Nanobody variants against L-threonylcarbamoyladenylate synthase

Our target is L-threonylcarbamoyladenylate synthase: MSSEGKKMNFQTRLTAKILNLGGVVSMPTDTIQGLTCLPKYEASIQKMVQLKRRSTAKGIILLASDIRLLTAFVQEPNLLVKIQQQPYPTTYLLKANPNVSTLITGEFDTVAVRISDNPLIADLCKKCNSALLSTSANISGKQGANNSLKLNIDFQQQLDYILTPKRDNSQASRIINLHTGERLR

Our starting nanobody, numbered sequentially along the chain, is: QVQLVESGGGLVQAGGSLRLSCAASGFTFIVLEFGWYRQAPGKQRELVAAIMSDGSTTYADFVEGRFTISRGNAKNTVYLQMNSLSVEDTAVYYCATRGISESGDLEMYWGQGTQVTVSS

Computed backbone of the complex, before any changes:
């Protein structure tokens, strides 16, 4: 395994650990750099929405690599099988279970779900044994960011971890643990 | 930029009918659903009816049988036919759309609202 592969494996393991502790992280997604947290941590969801100044009425997309990670969120899990059979990854609105947080559903009775085969998303879903909540890494109404310096400026250093694309050569990856304030690299 | 413009509100006698229209323009994202919502004085905004991109519809329990949501042939217009109106239907009615932005994020947009007043 190359030194870049070993570094990425460590960063991915660290990202999963921070997510499992209720962290809010930034990471690449299928589209652009996103903000991510786990759906079981209400405080993390609130923090993520607040950092973006996002309306809680909008809801947040659930990303999963495996439909089994979504069954707890939807009233009709058999519909997830049909979604997986579609030729292109896309977002679907499905009737939410009544106990799903309104931070996830917004002011609606549906949850937005997307099945992704992105390798990073799949690895994190597996390591966290959870779907991922995902939204774009921007303050509402402003252009998003895809490098560590701009992400820390935009979010006032409140992100628990930043995982950026390999082509970001502006600086070494920075790890910020909000609970301790430690810089790990 | 998405814009939603409602029309068709006004004053109507109880038992009467109104047809609300919502013209949508400036779409730069994938529409997942359109909806009509209402807010009466002192109450929270609530769903009235929604129509998904596949044509399926949802109605609030209080609407059953009286209102019909539909889309125009051009898909940029959404209607709410309201029949058998009562005083309890008095509210500001809002058109909303929910979809996926260019960045892959879930977004929603609201119109400015149109007043419906039902007199007894």
């Amino acid at each position: 395994m190359s030194s870049e592969g070993k570094k990425m494996n460590f960063q991915t393991r660290l990202t999963a650990k921070i997510l499992n502790l209720g962290g809010v992280v930034s990471m690449p997604t299928d589209t652009i750099q996103g903000l991510t947290c786990l759906p079981k941590y209400e405080a993390s969801i609130q923090k993520m929405v607040q950092l973006k100044r996002r309306s809680t009425a909008k809801g947040i997309i659930l990303l999963a690599s495996d439909i089994r990670l979504l069954t707890a969120f939807v009233q009709e899990p058999n519909l997830l099988v049909k979604i997986q059979q579609q030729p292109y990854p896309t977002t679907y609105l499905l009737k939410a279970n009544p106990n799903v947080s309104t931070l996830i559903t917004g002011e609606f009775d549906t949850v937005a779900v997307r099945i992704s085969d992105n390798p990073l998303i799949a690895d994190l879903c597996k390591k966290c044994n959870s779907a991922l909540l995902s939204t774009s890494a921007n303050i509402s109404g402003k252009q998003g960011a895809n490098n560590s310096l701009k992400l820390n400026i935009d979010f006032q250093q409140q992100l628990d971890y930043i995982l950026t694309p390999k082509r970001d050569n502006s600086q070494a990856s920075r790890i910020i643990n909000l609970h301790t304030g430690e810089r790990l690299r | 930029q998405v814009q939603l413009v409602e029309s068709g509100g006004g004053l109507v006698q109880a038992g009467g009918s109104l047809r609300l229209s919502c013209a949508a323009s400036g779409f730069t994202f994938i529409v997942l659903e359109f909806g009509w919502y209402r807010q009466a004085p002192g109450k929270q905004r609530e769903l009235v009816a929604a129509i998904m991109s596949d044509g399926s519809t949802t109605y609030a329990d209080f609407v059953e049988g009286r209102f019909t949501i539909s889309r125009g042939n051009a898909k940029n217009t959404v209607y709410l036919q309201m029949n058998s109106l009562s005083v309890e239907d008095t509210a500001v009615y809002y058109c909303a759309t929910r979809g996926i932005s260019e960045s892959g994020d879930l977004e929603m947009y609201w119109g400015q609202g149109t007043q419906v007043t039902v007199s007894s």

Every structure and binding outcome here is computed rather than measured.

We begin with L32I+E107W, which is predicted to destabilize the complex severely. In the starting binder, Leu32 rests against the target's Leu93, and Glu107 pairs with the target's Lys58. Tryptophan cannot form that salt bridge, but the variant has no reliably modelled position on the target, and we cannot separate the two mutations.

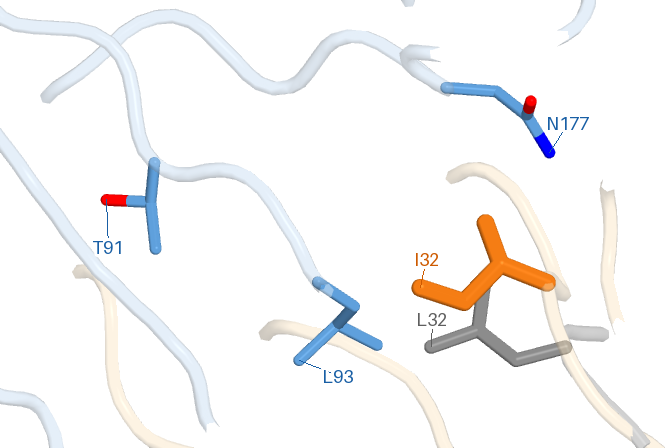
L32I is shown near target Thr91, Leu93 and Asn177, with the old side chain gray, the new one orange and target residues blue. Dashes in these pictures mark polar contacts in a single prediction; the text follows the consensus of the predictions, so the two can differ.

Next we examine S53Y, and predicted binding is diminished. Ser53, in the binder's CDR2, has no lasting partner, whereas tyrosine reaches the target's Leu184. That added contact does not explain the loss, and the starting sequence remains our working design.

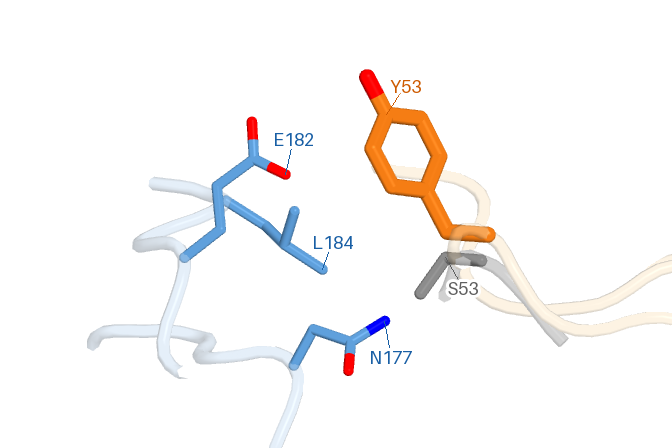
S53Y is shown with target Asn177, Glu182 and Leu184.

With S101D, the modelled complex strengthens. Neither serine nor aspartate at this CDR3 position touches the target consistently, so the contacts offer no explanation, though an effect on loop shape or overall charge is possible. Asp101 joins the working design.

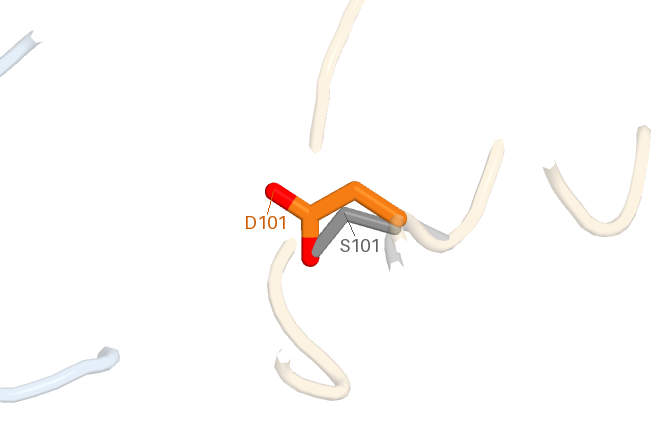
S101D is shown with no target residue close enough to draw.

Against that working design, E33W is predicted to be worse. The binder's Glu33, in CDR1, lies against target Leu93, while tryptophan meets target Phe108 instead. The binder shifts, perhaps to accommodate the bulky ring, and new hydrogen bonds from its Tyr37 and Arg98 apparently do not compensate.

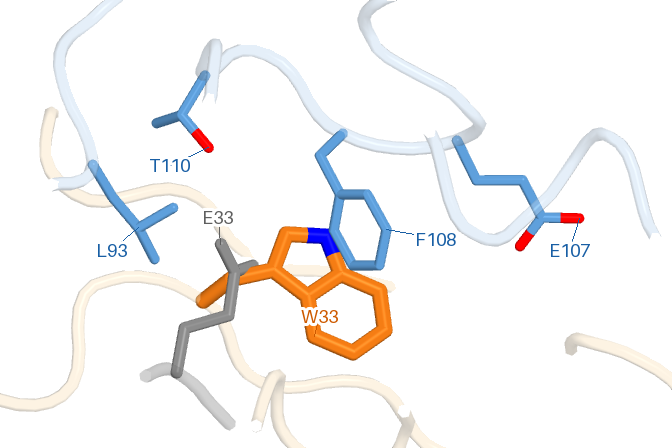
E33W is shown among target Leu93, Glu107, Phe108 and Thr110.

The computed outcome of I30K is a less stable complex. Neither side chain at this CDR1 position makes a persistent contact with the target, so the cause is unclear.

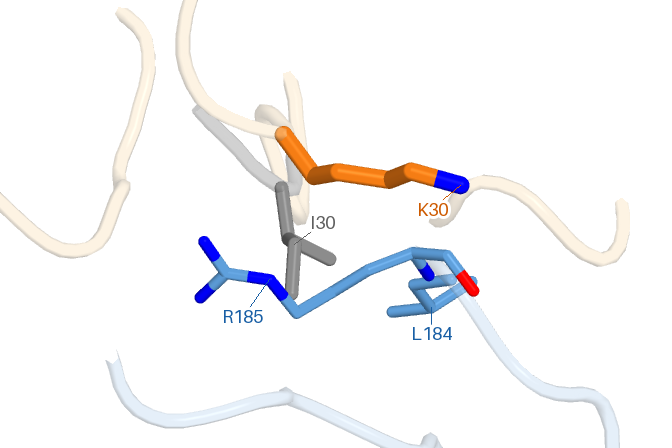
I30K is shown with target Leu184 and Arg185.

Now consider E33K, which sharply diminishes predicted binding. The binder glutamate that touched target Leu93 becomes positively charged, and no dependable bound arrangement emerges. Since tryptophan also fares poorly here, the position seems to suit glutamate's size and charge.

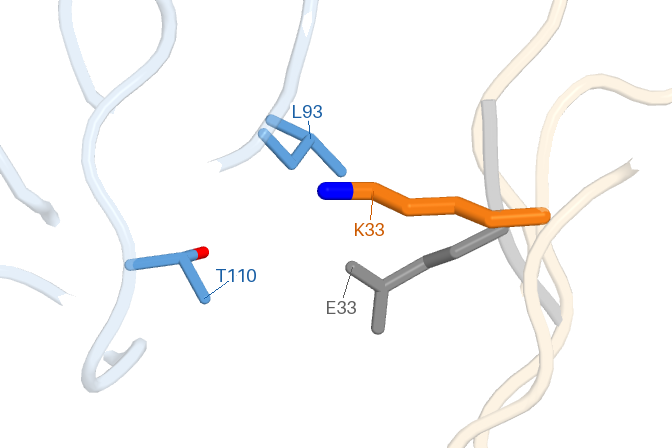
E33K is laid onto the earlier pose, beside target Leu93 and Thr110.

Owing to R98Y, the modelled complex weakens greatly. Arg98, in the binder's CDR3, lies against target Leu93 and Phe108 and hydrogen-bonds to target Thr110. The tyrosine variant cannot be placed with confidence. Presumably a rigid ring is a poor substitute for arginine's flexible stem and polar tip.

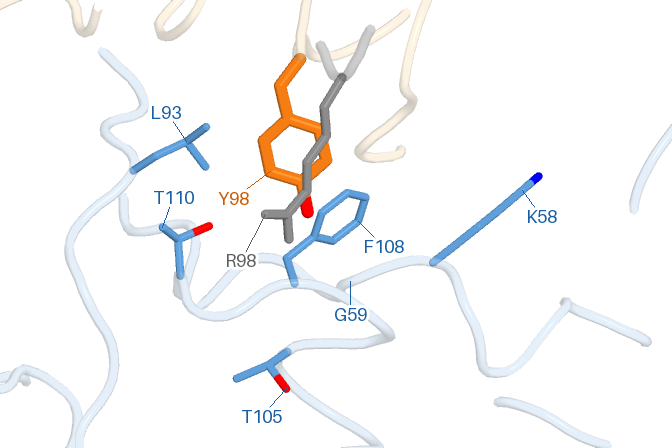
R98Y is shown with target Lys58, Leu93, Thr105, Phe108 and Thr110.

Compared with the working design, D105S comes out worse in the prediction. The binder's Asp105, also in CDR3, forms a salt bridge with target Arg54 and hydrogen bonds with target Thr135 and Ser136. Serine manages only a hydrogen bond to Arg54. The binder also moves, and its Gly104 loses a backbone hydrogen bond to target Arg114. This polar pocket appears to call for a carboxylate.

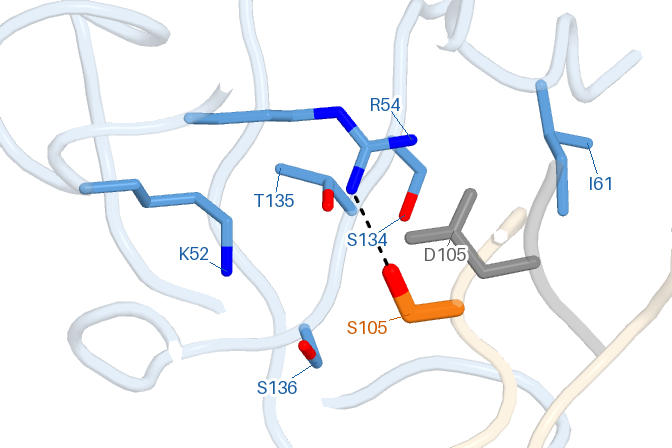
D105S is shown with target Lys52, Arg54, Thr135 and Ser136.

M52S is expected to destabilize the complex. The binder's Met52, in CDR2, leans on target Leu93, while serine has no steady partner, probably because it is too short and polar for that hydrophobic surface.

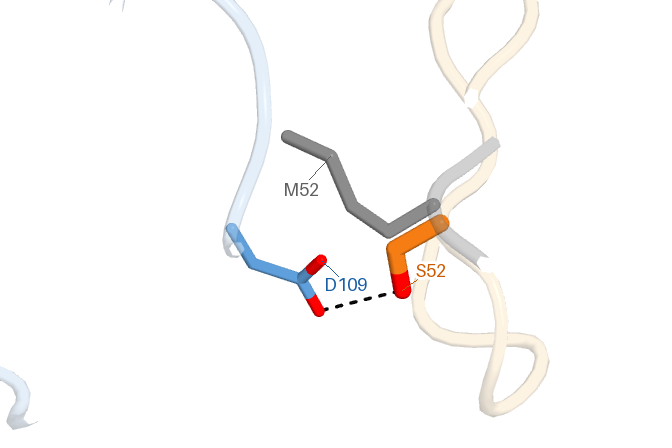
M52S is shown with target Asp109.

We turn to T58K, and predicted binding is greatly enhanced. Threonine at this CDR2 position has no regular contact, but lysine forms a salt bridge with target Asp109 and a hydrogen bond to the backbone of target Glu107. A long, positive side chain seems well matched to that acidic loop.

The binder also resettles. Its Glu33 gains contacts with target Phe108 and Thr110, and its Tyr37 hydrogen-bonds to target Glu107. In exchange, its Arg98 leaves target Leu93, and its Leu106 gives up a backbone hydrogen bond to target Arg54. We carry T58K forward.

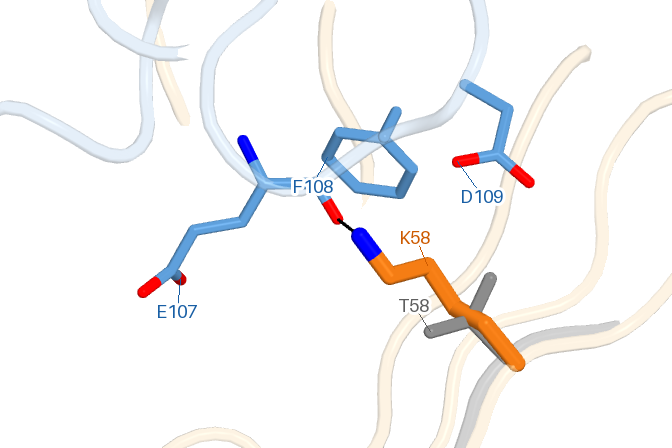
T58K is shown with target Glu107, Phe108 and Asp109.

With I30S+S53Y, the computed complex strengthens. Binder position 30 has no stable contact before or after. The binder's Ser53 now touches target Thr180, and tyrosine extends that footprint to target Leu93, Leu94, Lys95, Thr110 and Glu182, with a hydrogen bond to the Lys95 backbone. The binder's Asp54 also meets Lys95 and escapes the like charge of target Glu182.

Recall that S53Y alone was unfavorable earlier. The shift that came with T58K may have given the ring a better seat, but we cannot divide the credit between I30S and S53Y. Both enter the working design.

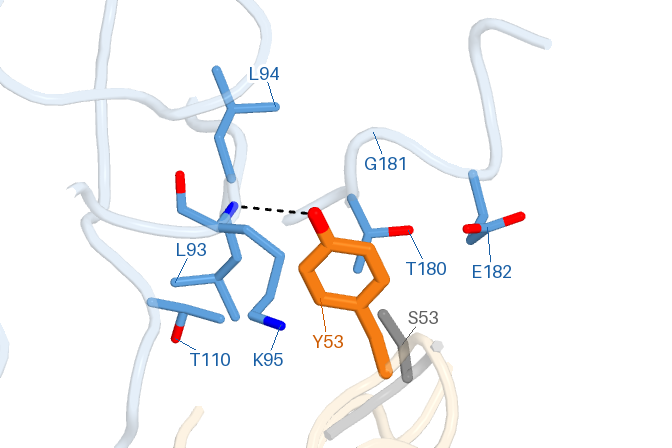
S53Y is shown among target Leu93, Leu94, Lys95, Thr110, Thr180 and Glu182.

Set against this design, G35Y+L106V is predicted to be far worse. The binder's Gly35, in CDR1, only grazes target Phe108, and tyrosine presses against it. In CDR3, Leu106 nestles among target Lys58, Gly59, Ile60, Ile61 and Ala112. Valine keeps only Ile61 of these, while adding a backbone hydrogen bond to target Arg54. The binder shifts, and its framework residues Tyr37 and Leu47 lose their packing against target Glu107. Crowding at one site, an underfilled pocket at the other, or both could be responsible.

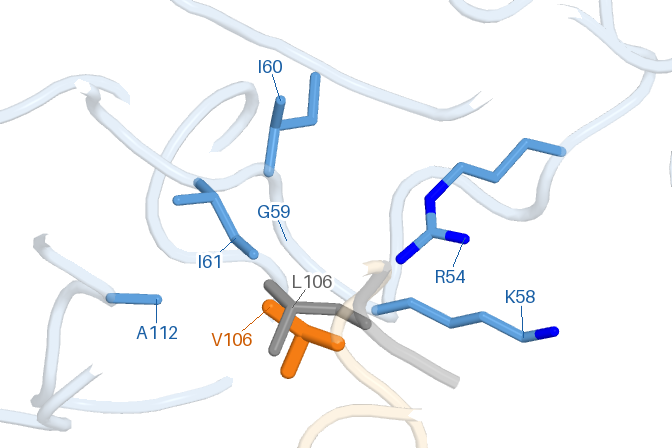
L106V is shown with target Arg54, Lys58, Gly59, Ile60, Ile61 and Ala112.

S56D leaves the predicted stability of the complex about unchanged. In the binder's CDR2, a hydrogen bond to target Lys95 becomes a salt bridge, and elsewhere its Ile100 picks up target Asn177. The cost of stripping water from the charges may cancel the gain. We keep Ser56.

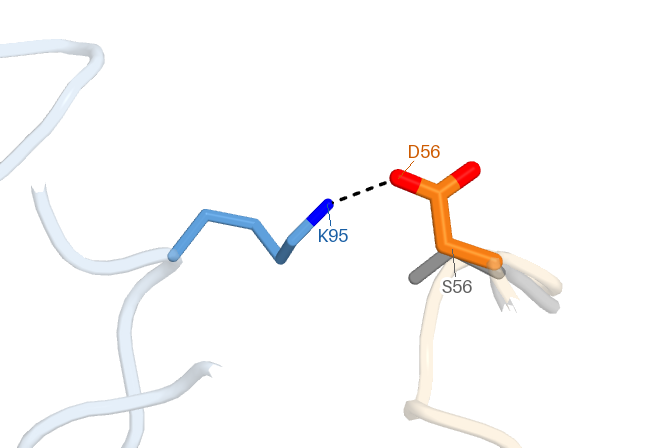
S56D is shown beside target Lys95.

When we examine F34L+Y53M, modelled binding is diminished. Binder position 34, in CDR1, merely brushes target Phe108 with either side chain. Met53 retains target Leu93, Thr110 and Thr180 but loses the tyrosine's other contacts, including its hydrogen bond, and the binder's Asp54 comes close to the like-charged target Asp109. Losing the ring and its hydroxyl is a plausible cause, though F34L may contribute.

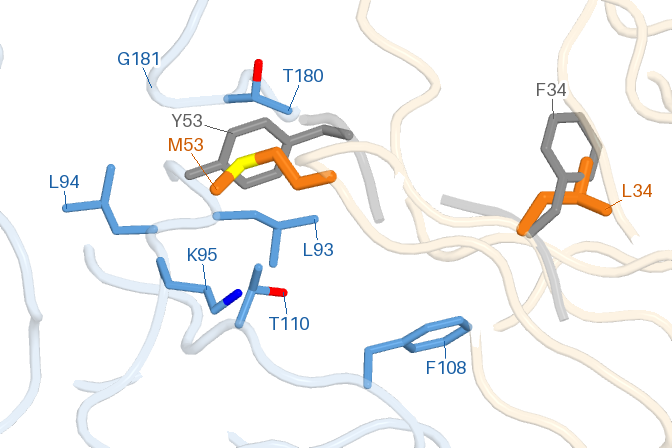
Y53M and F34L are shown with target Leu93, Lys95, Phe108, Thr110 and Thr180.

Owing to E33K+G104D, the predicted complex weakens drastically. In the working design, Glu33 contacts target Leu93, Phe108 and Thr110, and the Gly104 backbone hydrogen-bonds to target Arg114. The variant yields no trustworthy structure to compare. E33K was already damaging alone, so we learn little about G104D itself.

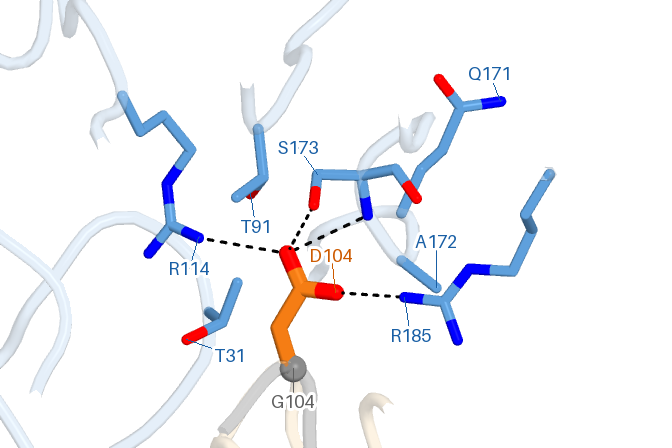
G104D is shown with target Thr31, Thr91 and Arg114.

The best design overall carries I30S+S53Y+T58K+S101D and is predicted, with a confidently modelled interface, to bind far better than the start: QVQLVESGGGLVQAGGSLRLSCAASGFTFSVLEFGWYRQAPGKQRELVAAIMYDGSTKYADFVEGRFTISRGNAKNTVYLQMNSLSVEDTAVYYCATRGIDESGDLEMYWGQGTQVTVSS

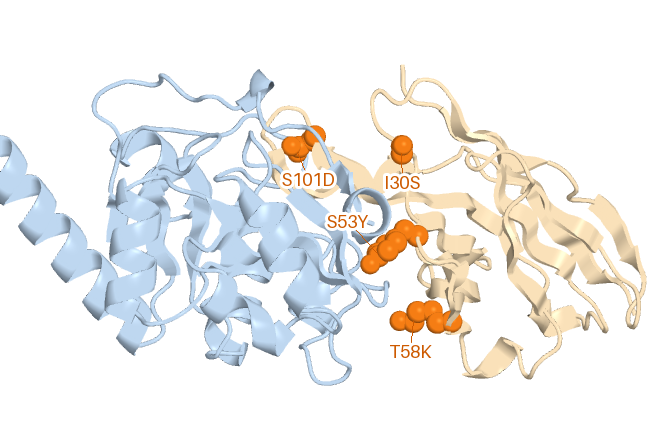
The whole final complex is shown with the target pale blue, the binder pale orange and the side chains that differ from the start as orange spheres.

So what does this target want? In the binder's CDR3, the predictions favor arginine at 98 for packing and hydrogen bonds, and aspartate at 105 facing target Arg54. They also favor aspartate at 101, for unclear reasons, and, less certainly, leucine at 106 against target Ile60 and Ile61. In CDR1 they favor glutamate at 33. In CDR2 they favor hydrophobic methionine at 52, lysine at 58 reaching target Asp109 and, with that lysine present, tyrosine at 53 accompanied by serine at CDR1 position 30.

They disfavor lysine at binder positions 30 and 33, large aromatic rings at 33 and 98, and trimming 52 or 105 to serine. They also suggest that an added contact is not enough on its own, since its value seems to depend on how the whole binder sits.